Tuning a helical minibinder against a Streptomyces DUF4326 protein

The starting design was a 67-residue minibinder that laid its first helix across a DUF4326 domain-containing protein from Streptomyces, with its second helix touching one edge of the site. All structures and outcomes described here were computed, and none was confirmed by experiment.

Target sequence: MTHTPRRIKRERTPGWRLVNATTNPLGAVIVDRSSRYGNPFTIALAQELGYEQPREAAIGAFDTWLDGNRDMWQSDEGDRRRERILSSLHLLRGRDLACTCDEDDACHADVLIRRANAPDADEWAARVRARVDRQRATAGLPPLAAATAGADNGGGQ

Starting design: MEGVADLSALEDINNFGDGIKRKYRRLKRKKRRLAAAGEALSPEEEAEYERLRRQYRRVKELRRKAQ

Structure prediction before any mutation:
């Protein structure tokens, strides 16, 4: 029997457990905003900003941002947040993804399922990192790895 | 009050806010450059400019409330 990775609705009801909500032998991962995989572009904020289709705006922003476009979030924090997802994307491969969105609604988890399970996921992530560093250079910023290493100041030689 | 009611809420505002601000300023600069040449934004660009102008105003309001 083969299991296709799918979305699971995370319920806020007492007694709900992730392990009980999935039949996937590889298990499931929570990807709502309580995790590193959460969409930093919230539907609620898109509503407050007057987007006519706030859900679509939030998911589109996530998809575009994750693909390496810095326009919607032009800070080191945004670049580091994307990198936390990219570096951990392999952990989602083959697993069900749980979020609070209704199953009939579009969700950022759809983007994550597609990217994590794509045959070219590693090549795509490398292209994203290169695109991000080109945009950083245009903005006068160092490559993300150099900026992150400096921020850690770990003294690692 | 630290000017941050909720770190998550402020971060959310900044996420969209940076993009709105950048797009708004880019179109504002283009509009100024075209005006100096006796030209104007396309109708589609003018509509986008006005939407971004309103959105950026809203971003500033939300940031003030979060402080």
């Amino acid at each position: 029997m083969t299991h296709t990775p799918r979305r699971i609705k995370r319920e806020r009801t007492p007694g709900w457990r992730l392990v009980n909500a999935t039949t996937n032998p590889l298990g499931a991962v929570i990807v709502d905003r309580s995790s590193r995989y959460g969409n930093p572009f919230t539907i609620a904020l898109a509503q407050e900003l007057g987007y006519e289709q706030p859900r679509e705006a939030a998911i589109g922003a996530f998809d575009t941002w994750l693909d390496g476009n810095r326009d919607m979030w032009q800070s080191d924090e945004g670049d580091r947040r994307r990198e936390r997802i990219l570096s951990s994307l392999h952990l989602l491969r083959g697993r069900d993804l749980a979020c609070t969105c209704d199953e009939d609604d579009a969700c950022h988890a759809d983007v994550l399922i597609r990217r994590a399970n794509a045959p070219d996921a590693d090549e795509w992530a490398a292209r994203v990192r290169a695109r991000v560093d080109r945009q950083r250079a245009t903005a006068g910023l160092p490559p993300l790895a150099a900026a992150t290493a400096g921020a850690d100041n770990g003294g690692g030689q | 009050m630290e000017g941050v009611a909720d770190l998550s809420a402020l971060e959310d505002i900044n996420n969209f806010g940076d993009g709105i601000k950048r797009k708004y300023r880019r179109l504002k600069r283009k509009k100024r450059r075209l005006a100096a040449a006796g030209e104007a934004l396309s109708p589609e660009e003018e509509a986008e400019y006005e939407r971004l102008r309103r959105q950026y105003r809203r971003v500033k309001e939300l940031r003030r409330k979060a402080q």

On helix 1, the binder's Phe16 sat in a hydrophobic pocket formed by target Phe41, Leu45, Ala46, Leu49, Tyr51, Ala61 and Met72. Binder Asn15 and Asp18 lay against target Trp73, while binder Arg22 and Arg26 paired with Asp71 in the same target loop. From helix 2, Gln55 and Arg58 reached the target helix carrying Glu48 and Leu49. Each round altered the best design so far, called the parent sequence, and was judged against it.

Round 1 made F16I/R58I. Phe16 had filled the pocket, and Arg58 had formed a salt bridge with target Glu48 and rested on Leu49. Computed binding went down, and the binder could not be placed reliably. Short, branched isoleucine probably suited one or both roles poorly.

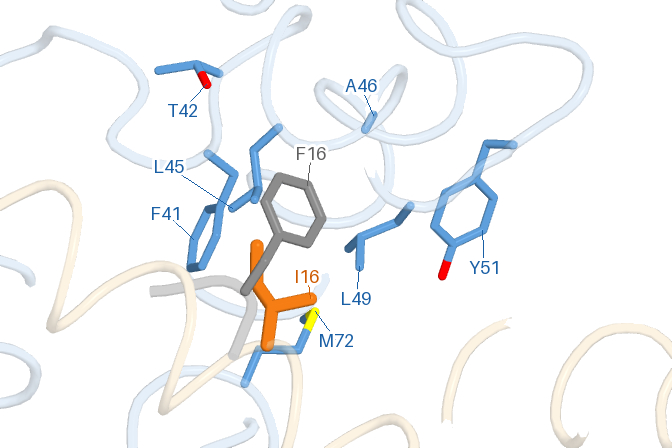
F16I is shown among target Phe41, Leu45, Leu49 and Tyr51, with the old side chain gray, the new one orange and target residues blue. These views use one predicted model apiece and draw its polar contacts as dashes; the description keeps to bonds found in a majority of the models.

Round 2, F16L/D18I, changed the pocket residue together with the aspartate lying against target Trp73. The pair lowered computed binding and left no dependable model of the complex. Leucine may fill the pocket less well than an aromatic ring, although losing Asp18 could also have mattered.

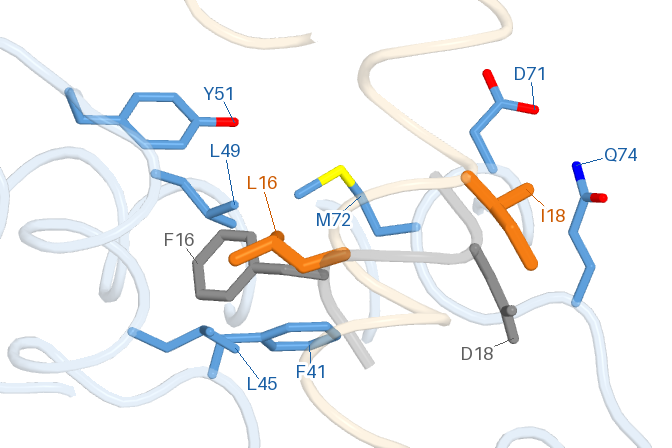
F16L/D18I is shown with target Phe41, Leu49, Asp71 and Gln74.

In round 3, N15F/R58H replaced Asn15, which hydrogen-bonded to target Trp73 and the Pro40 backbone, and Arg58, the partner of target Glu48. Computed binding fell, and the binder's position became uncertain. Phenylalanine may have been too bulky, and the mostly neutral histidine would be a poor salt-bridge partner.

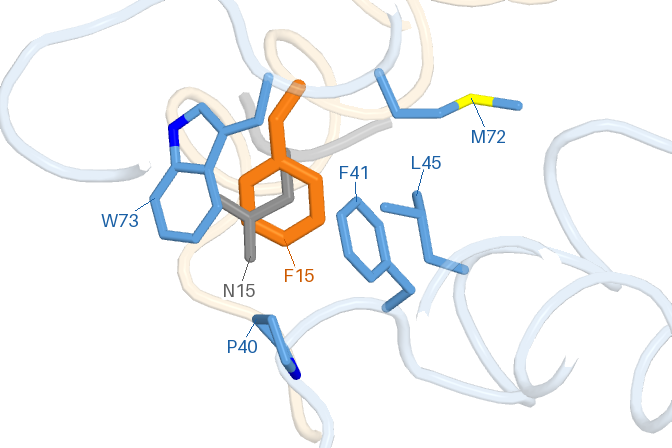
N15F appears beside target Pro40, Phe41 and Trp73.

Round 4 tried N15A alone, removing the same hydrogen-bonding side chain. Computed binding went up, and this became the parent sequence. Ala15 still touched target Phe41 and Trp73, though binder Asp12 and Ile20 eased away from target Thr42 and Leu49, respectively. A methyl group probably suited these aromatic neighbors better than an amide, whose hydrogen bonds must repay the cost of shedding water.

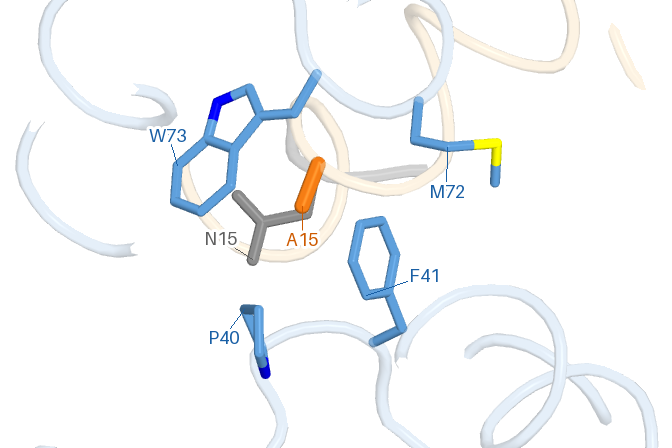
N15A is drawn with target Pro40, Phe41, Met72 and Trp73.

Round 5, D12M/F16L, replaced Asp12, now salt-bridged to target Arg33, and the pocket phenylalanine. Computed binding dropped sharply, with no trustworthy arrangement to inspect. F16L had now appeared in two losing pairs, which cast suspicion on leucine without isolating its effect.

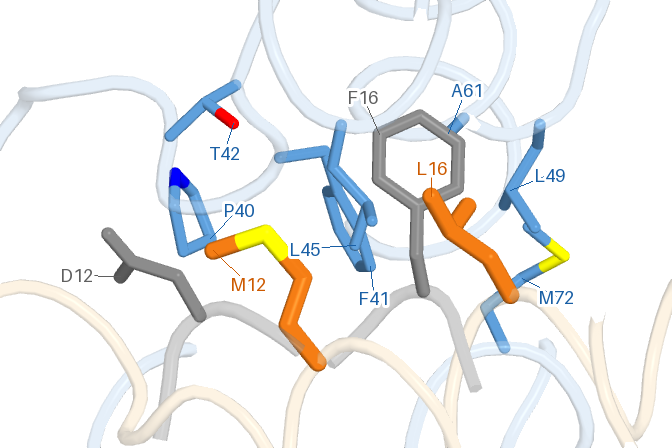
D12M/F16L is shown near target Phe41, Thr42, Leu45 and Leu49.

Round 6 made D12S/I20Y, changing that aspartate and an isoleucine that only grazed target Leu49 and Tyr51. A large fall in computed binding followed, and the binder found no convincing placement. Tyrosine might have crowded the pocket's rim, but there were no contacts to check this against.

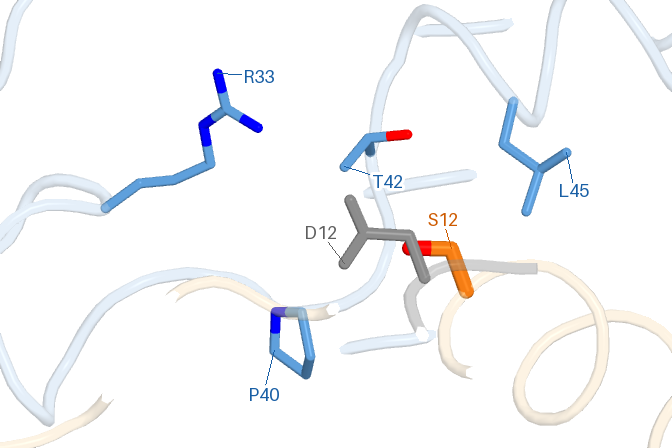
D12S appears with target Arg33, Pro40, Thr42 and Leu45.

In round 7, G19E/R26A altered two residues near target Asp71: Gly19 shared a backbone hydrogen bond with it, and Arg26 just brushed it. Computed binding went down. Glu19 kept the backbone bond and leaned on target Met72, Ala26 made no lasting contact, and binder Arg22 stopped packing against target Gln74. Adding an acid and removing a base beside Asp71 was probably unfavorable electrostatically.

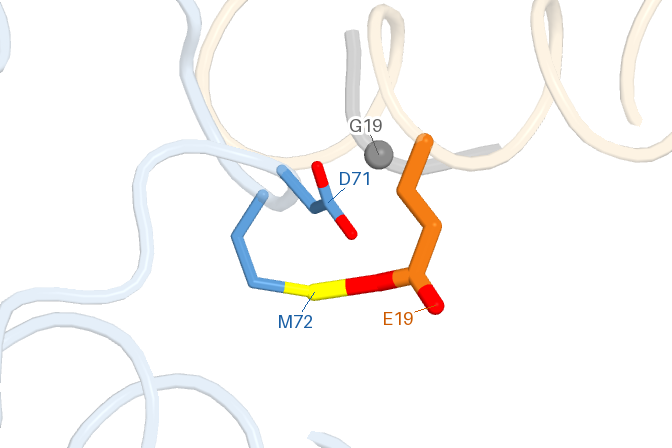
G19E is shown beside target Asp71 and Met72.

Round 8, A15N/E46Q, changed the alanine against target Phe41 and Trp73, plus a helix 2 glutamate outside the interface. Computed binding declined, even though Asn15 recovered its hydrogen bonds to target Pro40 and Trp73. This agreed with round 4: extra hydrogen bonds need not improve an interface.

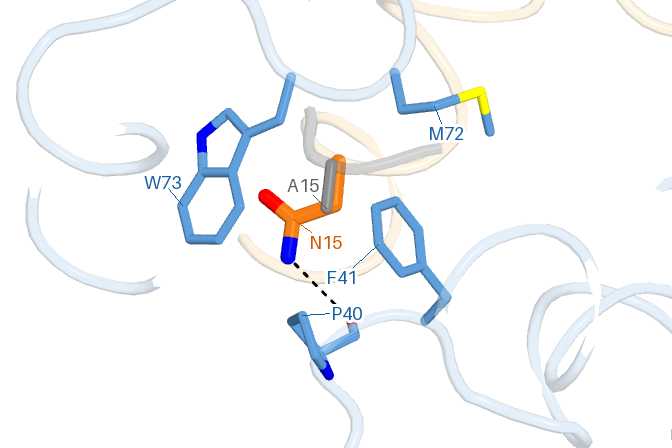
A15N is drawn against target Pro40, Phe41 and Trp73.

Round 9 made E2D/R22L. Glu2 had no regular target partner, whereas Arg22 formed a salt bridge with target Asp71 and a hydrogen bond with Gln74. Computed binding rose, and both substitutions entered the parent sequence. Leu22 lay against the same residues without the polar bonds. Binder Glu11 and Ile20 settled onto target Glu77 and Leu49, respectively, while Gly19 lost its backbone bond. Leucine may have covered the loop with less loss of flexibility than arginine, but E2D could have contributed.

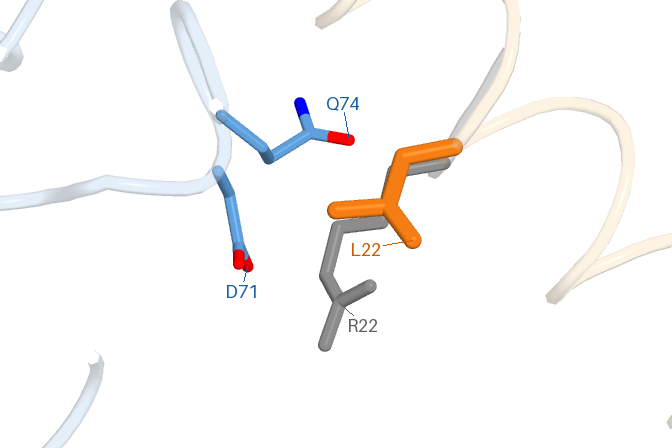
R22L appears next to target Asp71 and Gln74.

In round 10, A15Q/D18Y replaced Ala15, nestled against target Pro40, Phe41 and Trp73, and Asp18, which contacted target Trp73 and Gln74. Computed binding went down steeply, and the complex could not be modelled with confidence. Two larger side chains probably overcrowded the area around Trp73.

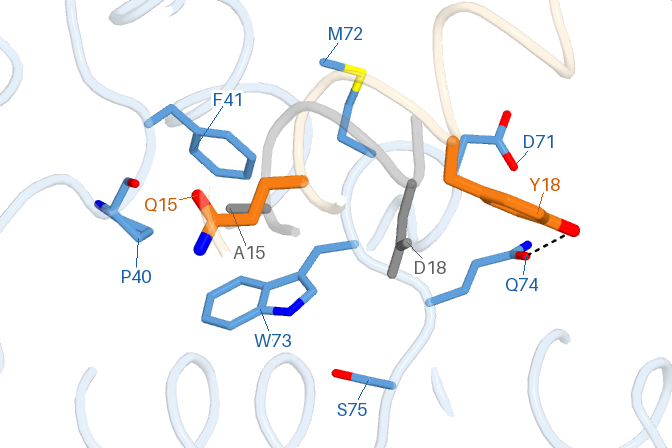
A15Q/D18Y is shown with target Pro40, Phe41, Trp73 and Gln74.

Round 11 tested E11N. Glu11 touched target Trp73 and paired with Arg81, but also sat close to the like-charged target Glu77. Computed binding held about level, so the parent sequence stayed. Asn11 kept only the Trp73 contact, and binder Asp18 gained a hydrogen bond to the target Gln74 backbone. The lost attraction and lost repulsion may have cancelled.

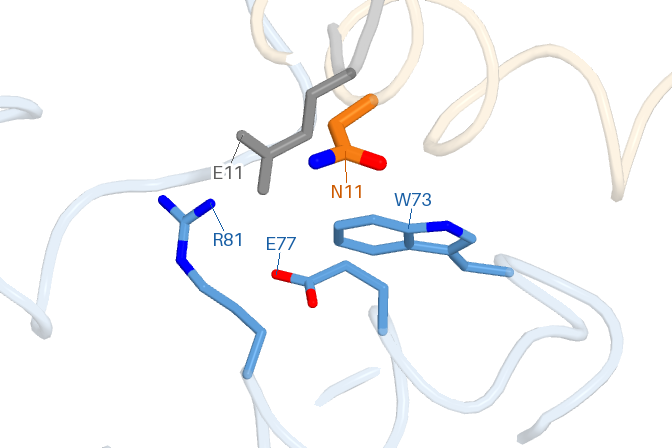
E11N is drawn with target Trp73, Glu77 and Arg81.

Round 12, R26Y/L62I, replaced Arg26, again salt-bridged to target Asp71, and helix 2's Leu62, which rested on target Glu48. The result was lower computed binding. Ile62 kept its contact, but Tyr26 found no stable partner, and the binder's Asp18 backbone lost its bond to target Gln74. The missing salt bridge was a likely cause, though it was not tested alone.

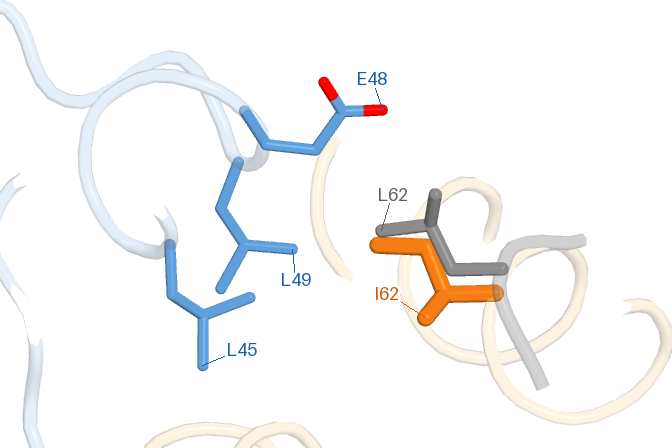
L62I appears beside target Leu45, Glu48 and Leu49.

Round 13 made A15S/L22R, changing the alanine against target Pro40, Phe41 and Trp73 and the leucine against target Asp71 and Gln74. Computed binding fell. Ser15 added a hydrogen bond to the Pro40 backbone and Arg22 regained its polar contacts, while the Asp18 backbone lost its bond to target Gln74. Nonpolar packing again seemed preferable at one or both positions.

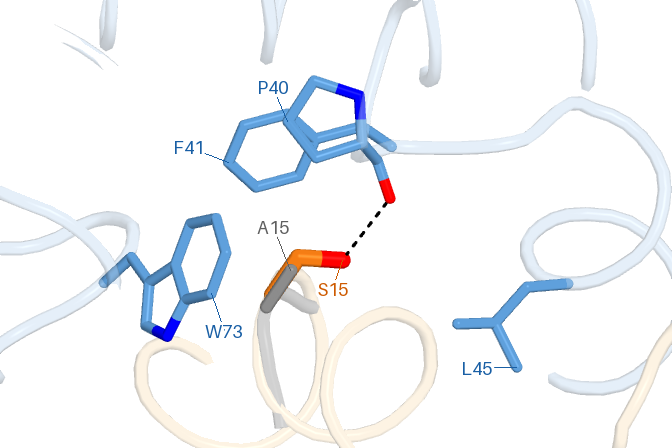
A15S is shown among target Pro40, Phe41, Leu45 and Trp73.

In round 14, D12A/R53K replaced Asp12, which paired with target Arg33 and touched Thr42, and Arg53, a helix 2 residue without steady target contact. Computed binding went up by a large margin, and both substitutions were carried forward. Ala12 only skimmed target Leu45, and Lys53 stayed out of the interface. However, the binder's N-terminal loop engaged: Val4 lay on target Arg33 and bonded to it backbone to backbone, and the Gly3 backbone bonded to target Arg81. Binder Glu11 lost both its salt bridge and its like-charge encounter. Removing the aspartate may have freed Arg33 for the loop, although D12A was not isolated. Methionine and serine had also removed it, so either alanine itself mattered or their companion substitutions masked the benefit.

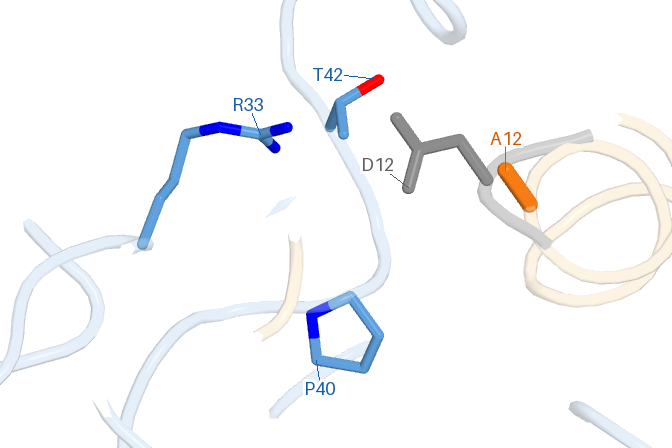
D12A is drawn with target Arg33, Pro40 and Thr42.

Round 15 tried R51K, at a helix 2 position with no persistent target contact. Computed binding was essentially unchanged, and the substitution was not kept. Binder Lys51 reached target Tyr51, but this peripheral contact apparently added little.

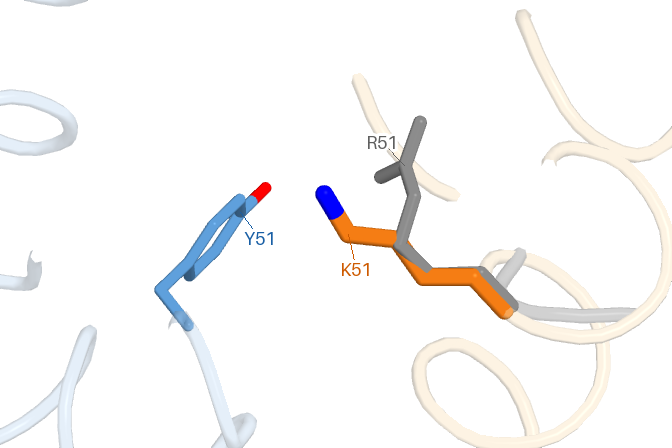
The binder's R51K appears beside target Tyr51.

Round 16, G3N/F16M, changed the glycine bonded to target Arg81 and the pocket phenylalanine. Computed binding stayed about the same, leaving the parent sequence in place. Met16 touched only target Phe41, Ala46 and Leu49. Asn3 kept the backbone bond and added contacts with target Ser34 and Ser35, while binder Asp2 paired with target Arg80. Flexible methionine may have been tolerable, or the loop's gains may have offset a less complete pocket fit.

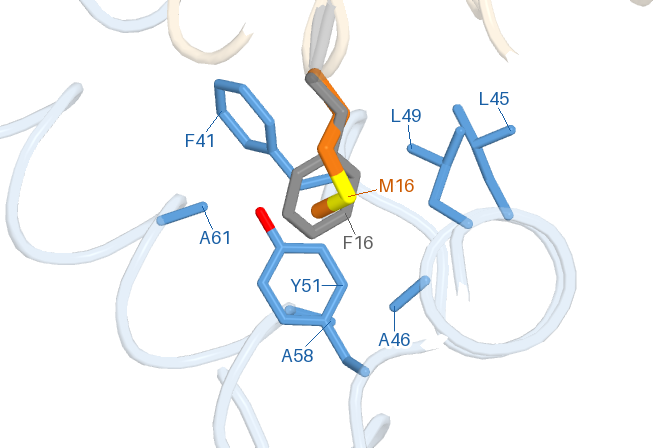
F16M is shown among target Phe41, Ala46, Leu49 and Tyr51.

The best design overall carried E2D/D12A/N15A/R22L/R53K. Its computed binding was far above that of the start, and its interface was predicted with confidence.

Final design: MDGVADLSALEAINAFGDGIKLKYRRLKRKKRRLAAAGEALSPEEEAEYERLKRQYRRVKELRRKAQ

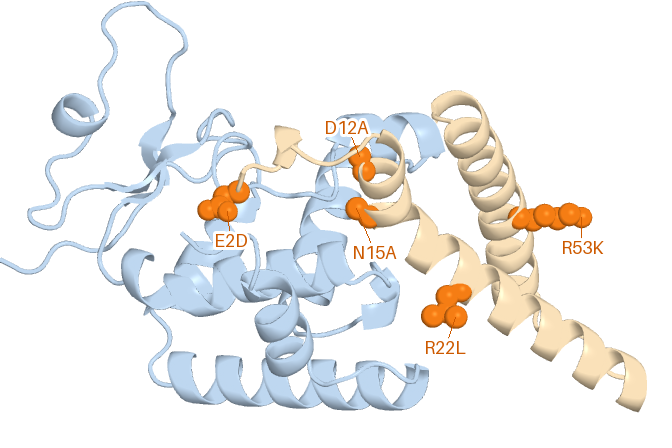
The whole final complex is shown with the target pale blue, the binder pale orange and side chains that differ from the start as orange spheres.

The predictions favor a binder anchored by a large hydrophobic side chain at position 16, in the target pocket around Phe41 and Leu49. Phenylalanine is best supported, methionine held level alongside G3N, and leucine and isoleucine appeared only in losing pairs. Position 15 should be small and nonpolar against target Pro40, Phe41 and Trp73. On evidence from paired substitutions, the predictions also favor leucine at 22 and alanine at 12, with the binder's Gly3 and Val4 reaching target Arg81 and Arg33.

Around this core, the favored design keeps Asp18 by target Trp73 and Gln74, Gly19 and Arg26 by target Asp71, Ile20 and Gln55 by target Leu49, and Arg58 by target Glu48. The predictions argue against added bulk at binder positions 15, 18 and 20, extra negative charge near target Asp71, and trading snug nonpolar contacts for hydrogen bonds.